The target is an adenylate/guanylate cyclase domain-containing protein.

Target sequence: MNSVPSSRTAECVVLFADLAGSTQLYERLGNREAFARVDRCLKAMQAVVVGNGGRVVKLTGDGLMAVFAEPGPVVDATIGITFEIGELRSGSDAPMDIRVGFHYGPVLENEDDVFGETVNIAARLCELASPGRALTTSETAARLSRGKQRVLRQLPSRPLKGINRPIELWELVCDDVGKVTAVFEGFDLGQASHELHLGFGDRQWTLCESSPSLSIGRERTCDVPLRDELSSRRHCYIEERNGKFALVDCSSNGTFVTSSDGRTVILHREELVLVDSGWITFGQPRGPGVAELSYRCSVELAPQALYR

Starting binder, the first template: SIDDMQKELHMEILKVERDVHDLEERKRLQKILQEKAKRIAEAIQRSPKPDPKHILVIKLLMRMIRKLV

Predicted starting complex, target first:
Amino acid sequence: MNSVPSSRTAECVVLFADLAGSTQLYERLGNREAFARVDRCLKAMQAVVVGNGGRVVKLTGDGLMAVFAEPGPVVDATIGITFEIGELRSGSDAPMDIRVGFHYGPVLENEDDVFGETVNIAARLCELASPGRALTTSETAARLSRGKQRVLRQLPSRPLKGINRPIELWELVCDDVGKVTAVFEGFDLGQASHELHLGFGDRQWTLCESSPSLSIGRERTCDVPLRDELSSRRHCYIEERNGKFALVDCSSNGTFVTSSDGRTVILHREELVLVDSGWITFGQPRGPGVAELSYRCSVELAPQALYR
Amino acid sequence: SIDDMQKELHMEILKVERDVHDLEERKRLQKILQEKAKRIAEAIQRSPKPDPKHILVIKLLMRMIRKLV
């Protein structure tokens, strides 16, 4: 009579994290030094996972796979991992960065390992993420507190390799202020106001709760008039939604958003919450001679609220 | 409490980022804020069971202070 442990179904968050650029590190530093640096990074990542209540399932070469019971601690762990890797590469001439993917869903547990589509989705998200970025899904985001949802923005849906359905993607994109507020959760900025500062040629606008929208297009009644034939009469608009600013594409040729870190997202009848800073172009990518709308997100604090 | 100290330091950093544009004044304020961050870190370490959130937050705040200059 066989005594074989049975597989169990469970729900958890599966996280993959790997080091981008490690191959170049081996080429630049040689095997001994590169191995030592990768080993230090892996140990730092494992410590962050465990410190946030996660379990490291296995190492995956220059990365790891972990599981967490709840999505909130995964966001904290992701912030911690990216912080620790950033500190370790500081002052180094060999660029390394971290990619993270995580997804909440059902898994099959067998002994200490986990299997199933949830694992495959998390792995694909990690492969899809740009260096220094973290991706997750609507299923995961929906289980987060409002404080942690604030450091995520939804991206246009994309097919994932080996997944037969479109996956709704979310990206962790925040500056250090956003990271502090996400981890701390109990932090209240008090009487904060959220503003979006926009520039087009000589003109500037500030969007906020009391001035919440901006229309953009070739039609003369638009707030930002466009002249290029690749743009639409009512090309897109920006509107305030609970302290965030959504750019909504209504065009034939799309709306192009280039973030200050150089990444470009193209909206085809889709929307994007604007974060940090960047440029928007209409019907064509950013480039020489192309008219561009600059944007910058900010938070303004009332001095009285700081001393309560 | 450590929460209150970290909230106050966070607000002071943001006020410097918003209001202070002179490089030499930022360097002076950076040193002051670094001393405050050090005292908070010491208070965290004196706790019998330091909260991992406090540890991560103080590290993030120290990086924000470094970026003032």
């Amino acid at each position: 009579m066989n005594s074989v442990p049975s597989s169990r179904t469970a729900e958890c968050v599966v996280l993959f994290a790997d080091l981008a650029g490690s191959t170049q590190l081996y080429e630049r530093l040689g095997n001994r030094e590169a191995f030592a640096r990768v080993d230090r990074c892996l140990k730092a990542m494992q410590a962050v996972v465990v410190g946030n209540g996660g379990r490291v399932v296995k190492l995956t070469g220059d990365g790891l796979m972990a599981v967490f019971a709840e999505p909130g601690p995964v966001v904290d762990a992701t912030i911690g991992i990216t912080f620790e890797i950033g500190e370790l590469r500081s002052g180094s001439d060999a660029p390394m960065d971290i990619r993270v993917g995580f997804h909440y869903g059902p898994v099959l547990e067998n002994e200490d390992d986990v299997f199933g589509e949830t694992v495959n989705i998390a792995a694909r998200l990690c492969e899809l993420a740009s260096p220094g970025r973290a991706l997750t899904t609507s299923e995961t985001a929906a289980r987060l507190s409002r404080g942690k949802q604030r450091v995520l923005r939804q991206l246009p849906s994309r097919p994932l390799k080996g997944i037969n359905r479109p996956i709704e993607l979310w990206e962790l994109v925040c500056d250090d202020v956003g990271k502090v507020t996400a981890v701390f959760e109990g932090f209240d900025l008090g009487q904060a106001s959220h503003e979006l500062h926009l520039g087009f040629g000589d003109r500037q606008w500030t969007l906020c709760e009391s001035s919440p929208s901006l229309s953009i297009g070739r039609e003369r009644t638009c707030d930002v008039p466009l002249r290029d034939e690749l743009s639409s009469r009512r090309h897109c608009y920006i509107e305030e939604r609970n302290g965030k600013f959504a750019l909504v594409d209504c065009s034939s040729n799309g709306t192009f958003v280039t973030s200050s870190d150089g990444r470009t997202v193209i909206l085809h009848r889709e929307e994007l919450v604007l974060v940090d800073s960047g440029w928007i172009t209409f019907g064509q990518p950013r480039g020489p001679g192309v008219a561009e709308l600059s944007y910058r997100c900010s938070v303004e604090l009332a001095p009285q609220a700081l001393y309560r | 409490s450590i929460d209150d100290m970290q909230k106050e330091l966070h607000m002071e950093i943001l006020k410097v980022e918003r209001d202070v544009h002179d490089l030499e004044e930022r360097k002076r304020l950076q040193k002051i804020l670094q001393e405050k961050a050090k005292r908070i870190a010491e208070a965290i370490q004196r706790s019998p069971k330091p909260d991992p959130k406090h540890i991560l937050v103080i590290k993030l705040l120290m990086r924000m202070i470094r970026k003032l200059v």

All structures and binding effects described here are computed, and would need experiments to confirm them.

## Design 1

What does p.Lys15Glu do in the binder's helix 1?

Predicted binding is essentially unchanged, and the template stays. Both lysine and glutamate only graze target Tyr307, which probably explains why reversing the charge matters little.

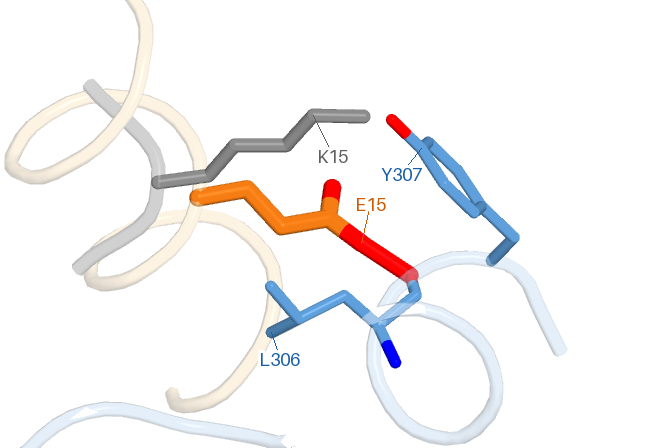
The p.Lys15Glu substitution, with the old side chain gray, the new one orange, and target Leu306 and Tyr307 blue. Dashes in these pictures mark polar contacts in a single prediction; only those that persist from model to model count as bonds in the text.

## Design 2

How does p.Lys7Ile + p.Lys53Glu, in helices 1 and 3, fare?

It greatly underperforms in silico and is dropped. In the template, Lys7 lies against target Phe184 and Phe187 and hydrogen-bonds to the Gly186 backbone, while binder Lys53 touches target Val183. The variant cannot be placed reliably, and neither substitution can be singled out.

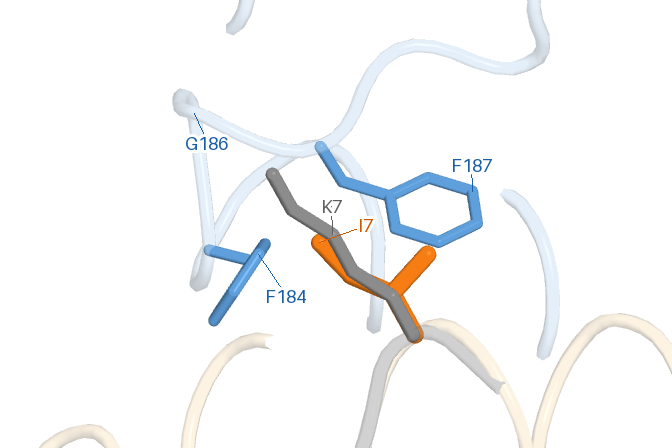
The p.Lys7Ile substitution on the template's pose, with target Phe184, Gly186 and Phe187.

## Design 3

What follows from p.Met64Leu + p.Arg66Met in helix 3?

The pair is predicted to destabilize the complex severely and is discarded. Binder Met64 touches target Asp176 in the template, and binder Arg66 forms a salt bridge with target Glu87. Methionine cannot supply that charge, a possible cause, though no dependable arrangement emerges.

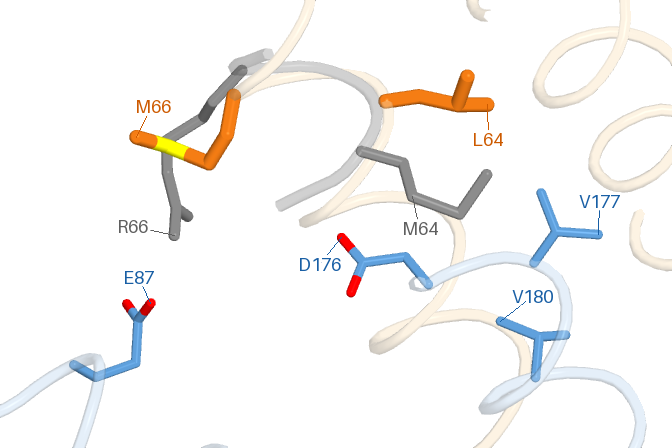
The p.Met64Leu + p.Arg66Met pair on the template's pose, with target Glu87, Asp176, Val177 and Val180.

## Design 4

What is the effect of p.Leu56Glu in helix 3?

Predicted binding is far weaker, so leucine stays. It nestles against target Ile79, Gly80 and Val183, a nonpolar patch where burying a carboxylate is probably costly. The variant's own placement is uncertain.

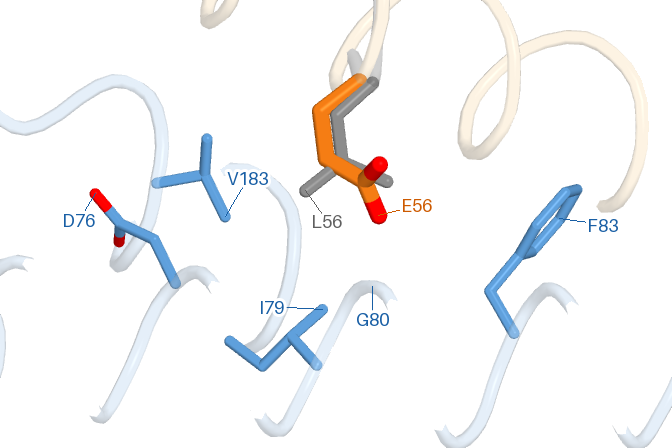
The p.Leu56Glu substitution on the template's pose, near target Ile79, Gly80 and Val183.

## Design 5

How does p.Lys53Arg + p.Leu60Tyr, in helix 3, compare with the template?

The modelled interaction gets much weaker, and neither substitution is kept. Arginine preserves the charge beside target Val183, but tyrosine may be too bulky for leucine's place among target Phe83, Lys179 and Val180. With paired substitutions and no trustworthy structure, this remains a guess.

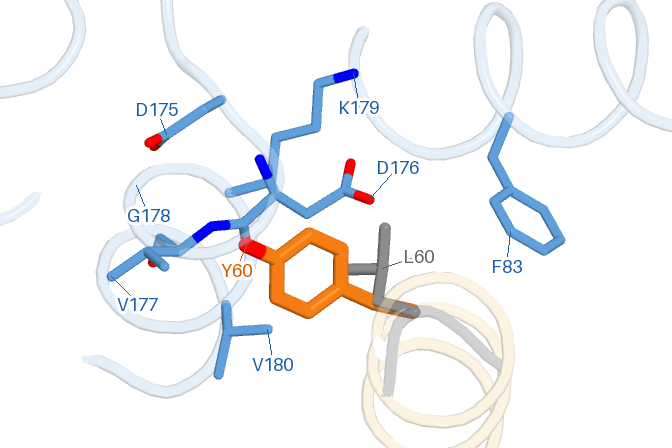
The p.Leu60Tyr substitution on the template's pose, near target Phe83, Lys179 and Val180.

## Design 6

What happens with p.Lys67Arg, late in helix 3?

It performs about as well as the template in silico and is not adopted. Either side chain forms a salt bridge with target Asp176. Binder Arg18 also gains packing against target Leu301, without evident benefit.

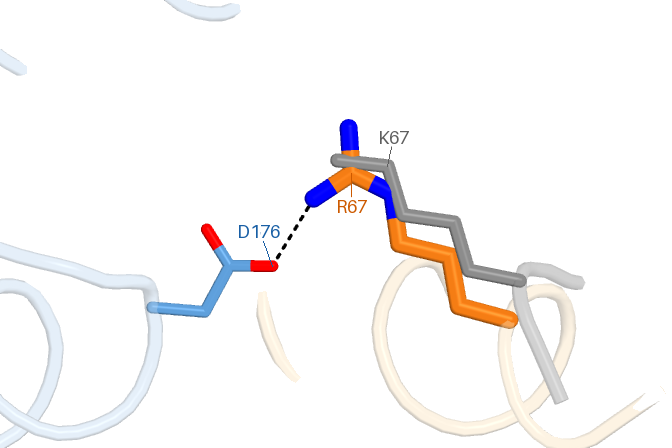
The p.Lys67Arg substitution beside target Asp176.

## Design 7

What does p.Lys7Asn do in helix 1?

It is predicted to improve binding and becomes the template. The shorter, neutral asparagine still touches target Phe187 but gives up the Phe184 contact and the hydrogen bond to the Gly186 backbone. These losses do not explain the gain.

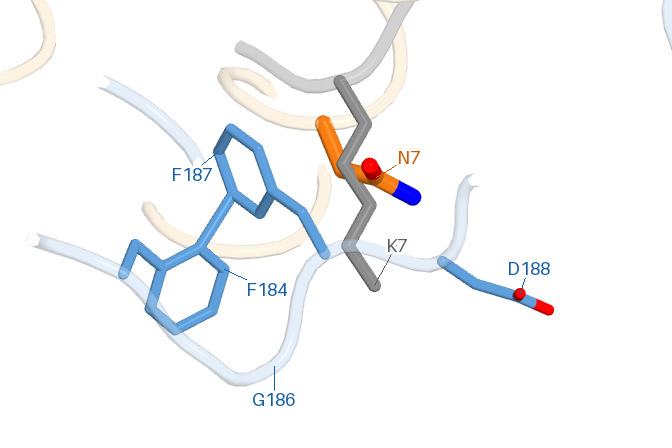
The p.Lys7Asn substitution with target Phe184, Gly186, Phe187 and Asp188.

## Design 8

How does p.Arg18Asn + p.Val57Ala, in helices 1 and 3, turn out?

Predicted binding is much weaker, and the template stands. Binder residue 18 leaves target Pro303 and Leu306, and its hydrogen bond moves from the backbone of Leu301 to that of Val299. Binder Ala57 touches target Phe184 instead of Val183 and Phe187. Binder Asp3, Lys53 and Leu60 also lose contacts, suggesting that the interface shifts.

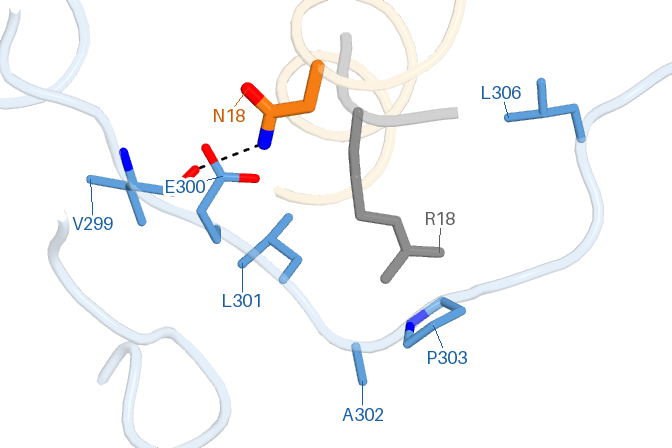
The p.Arg18Asn substitution near target Val299, Leu301, Pro303 and Leu306.

## Design 9

What comes of p.Asn7Lys + p.Leu60Ile?

The pair is predicted to impair binding severely and is dropped. It undoes the favorable substitution beside target Phe187 and changes the side-chain branching against target Phe83, Lys179 and Val180. With no reliable model, contacts cannot explain the size of the loss.

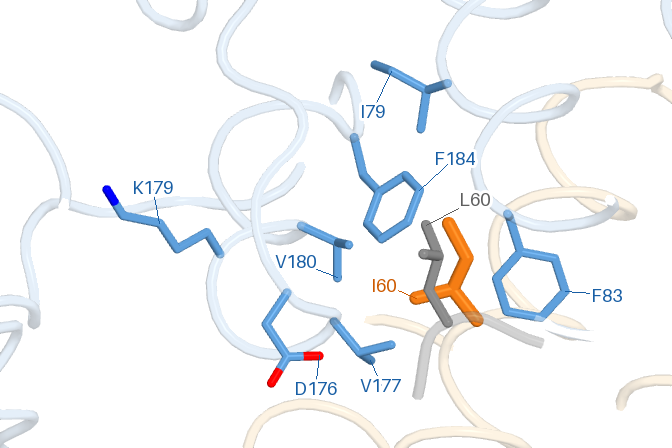
The p.Leu60Ile substitution near target Phe83, Lys179 and Val180.

## Design 10

What comes of p.His10Leu + p.Leu60Ile?

The modelled interaction gets stronger, and both substitutions enter the template. In helix 1, Leu10 meets target Phe187 and Leu189, where histidine meets Val180 and Phe187. Binder Ile60 keeps leucine's partners and adds target Asp176, while binder Arg63 gains a salt bridge to target Glu87. Leu10 plausibly suits its oily neighbors, but neither substitution is isolated, and Design 9 suggests that Ile60 depends on context.

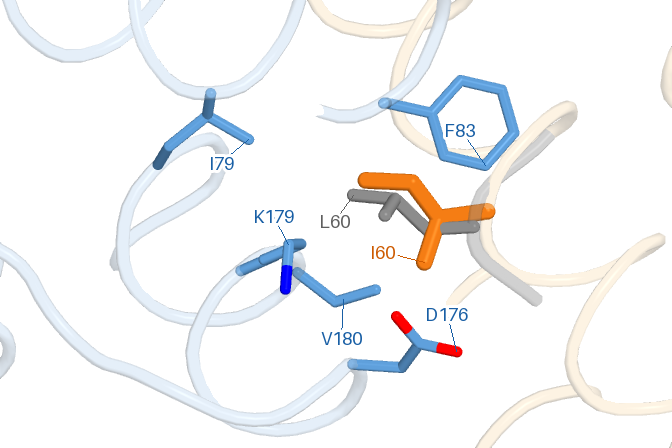
The p.Leu60Ile substitution with target Ile79, Phe83, Asp176, Lys179 and Val180.

## Design 11

How does p.Asn7Asp + p.Lys59Gln affect the complex?

It is predicted to destabilize it greatly and is rejected. Binder Asp7 still touches target Phe187 but lacks the hydrogen bond that Asn7 now makes to the target's Asp188 backbone. In helix 3, Gln59 keeps target Phe83 but loses the salt bridge to Glu84. Binder Ile60 also parts from target Lys179. Any of these losses could contribute.

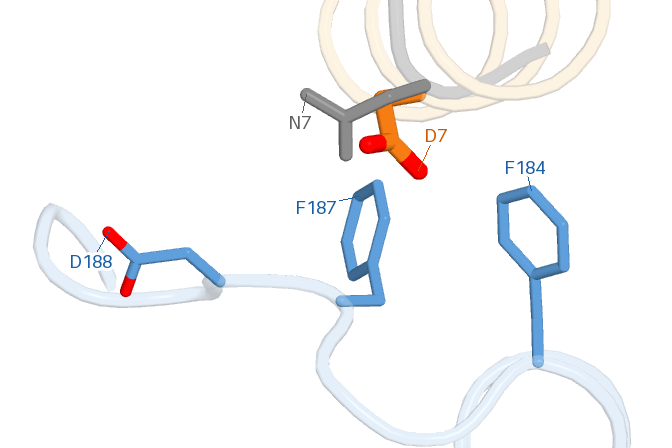
The p.Asn7Asp substitution with target Phe184, Phe187 and Asp188.

## Design 12

What does p.Lys53Glu do alone?

Predicted binding is weaker, so lysine remains. Both side chains touch target Val183, but lysine sits near target Lys148 and glutamate near target Asp76. One like-charge pairing replaces another, perhaps a costlier one, and a new contact between binder Val57 and target Phe187 does not compensate.

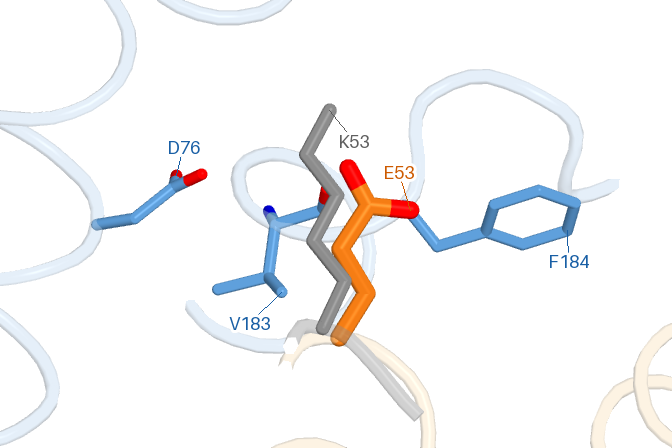
The p.Lys53Glu substitution with target Asp76, Val183 and Phe184.

## Design 13

How does p.Leu10Met + p.Leu56Glu fare?

It underperforms by a wide margin in silico and is set aside, with no convincing placement. The template's Leu10 touches target Phe187 and Leu189, and its Leu56 touches target Gly80 and Val183. Given Design 4, the glutamate is the likelier cause.

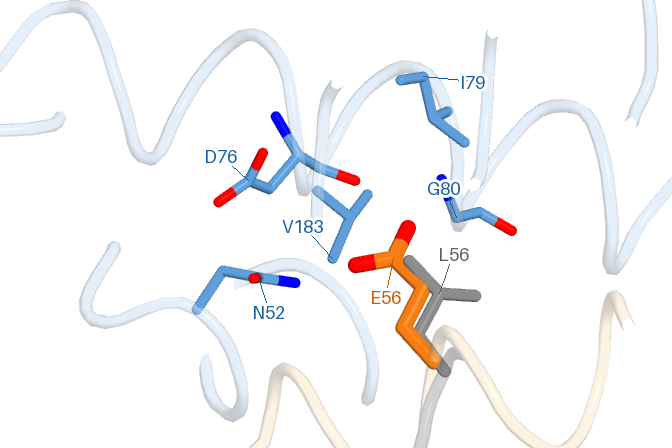
The p.Leu56Glu substitution near target Asp76, Ile79, Gly80 and Val183.

## Design 14

What follows from p.Ile60Val + p.Arg63Lys in helix 3?

The pair is predicted to impair binding and is not kept. Valine retains isoleucine's partners with less bulk. Binder Lys63 keeps target Phe83 and the Asp176 salt bridge but loses the one to Glu87. Looser packing or the missing bridge may be responsible.

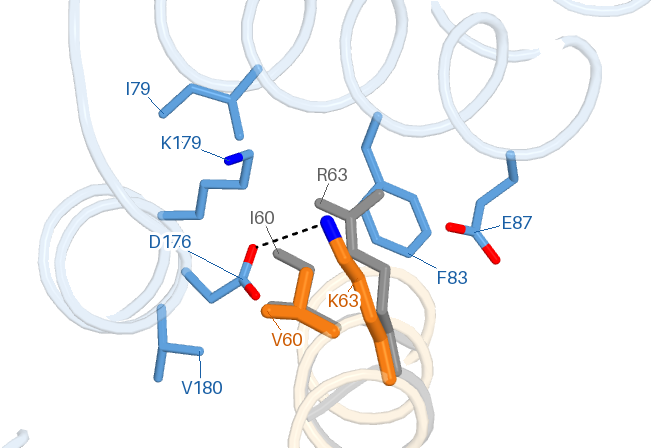
The p.Ile60Val + p.Arg63Lys pair near target Phe83, Glu87, Asp176 and Val180.

## Design 15

What is the effect of p.Asp3Glu + p.His54Ala, in helices 1 and 3?

This design outperforms the template in silico and replaces it. The longer Glu3 reaches target Phe187 as well as Phe184. Binder Ala54 touches Phe184, whereas histidine has no steady partner. Binder Lys53 and Val57 also gain Phe184, and Val57 gains Phe187, although binder Leu56 loses target Val183. Together the substitutions may allow a closer fit around the two rings.

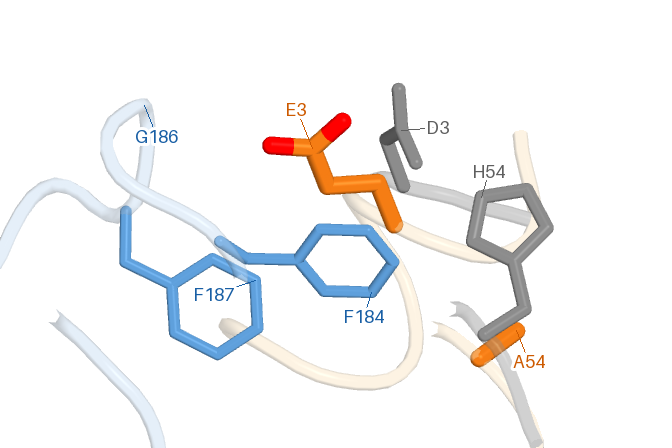
The p.Asp3Glu + p.His54Ala pair with target Phe184, Gly186 and Phe187.

## Design 16

What happens with p.Gln6Leu in helix 1?

The modelled interaction stays about the same, and the template keeps glutamine. Leucine rests against target Phe184 and Phe187, which glutamine only brushes, so added nonpolar contact does not guarantee a gain.

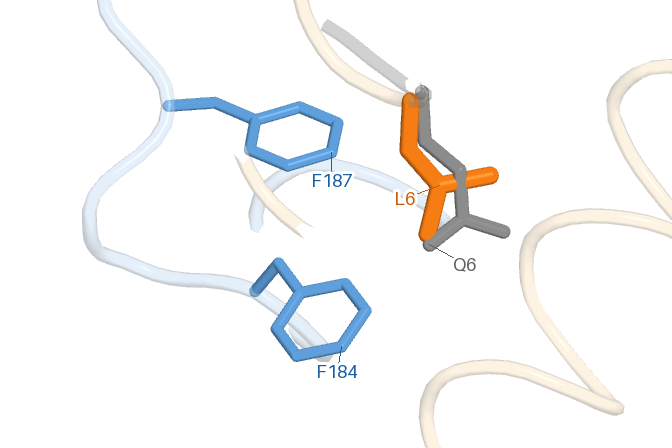
The p.Gln6Leu substitution with target Phe184 and Phe187.

## Design 17

What does p.Lys59Leu do in helix 3?

Predicted binding is far weaker, and lysine is retained. Its chain lies along target Phe83 while its charged tip pairs with target Glu84. Leucine cannot form that salt bridge, a likely cause that also fits Design 11, although this variant's placement is unresolved.

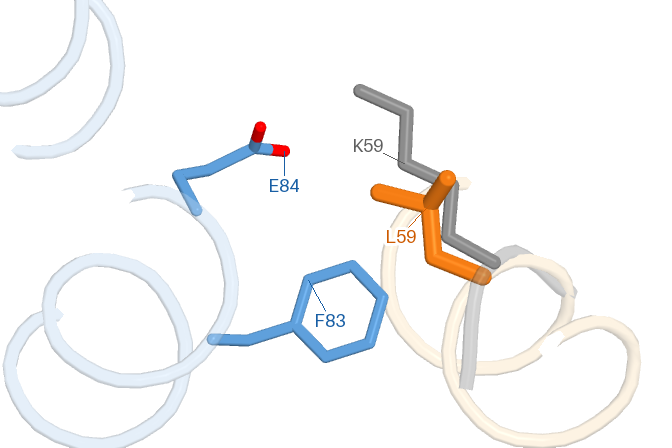
The p.Lys59Leu substitution on the template's pose, with target Phe83 and Glu84.

## What the predictions favor

Design 15 is the best overall, with far stronger predicted binding than the start. It carries p.Asp3Glu + p.Lys7Asn + p.His10Leu + p.His54Ala + p.Leu60Ile, and its interface is modelled with confidence.

Final binder: SIEDMQNELLMEILKVERDVHDLEERKRLQKILQEKAKRIAEAIQRSPKPDPKAILVIKILMRMIRKLV

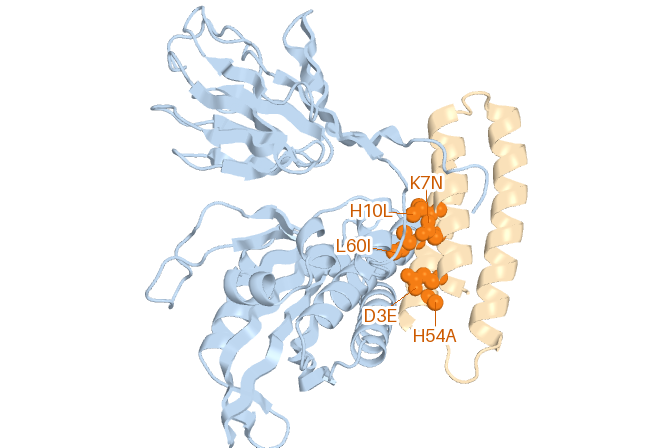
The final complex, with the target pale blue, the binder pale orange and the substituted side chains as orange spheres.

The predictions favor a nonpolar core shared between two binder helices. In helix 1, Leu10, Met11 and Leu14 together cover target Val180, Phe187, Leu189 and Leu301. In helix 3, Ala54 and Val57 meet target Phe184, while binder Leu56 and Ile60 lie against target Phe83.

Around this core, they favor Glu3 beside target Phe184 and Phe187, and binder Asn7 and Arg18 as hydrogen-bond partners for the target backbone at Asp188 and Leu301. Positive side chains at binder positions 59, 63, 66 and 67 match target Glu84, Glu87 and Asp176, with lysine and arginine about equal at 67.

The predictions disfavor glutamate at binder positions 53 and 56, and loss of the charge at 59. On the less certain evidence of paired substitutions, they also argue against tyrosine or valine at 60, shorter side chains at 18 and 57, and replacing arginine at 63 or 66.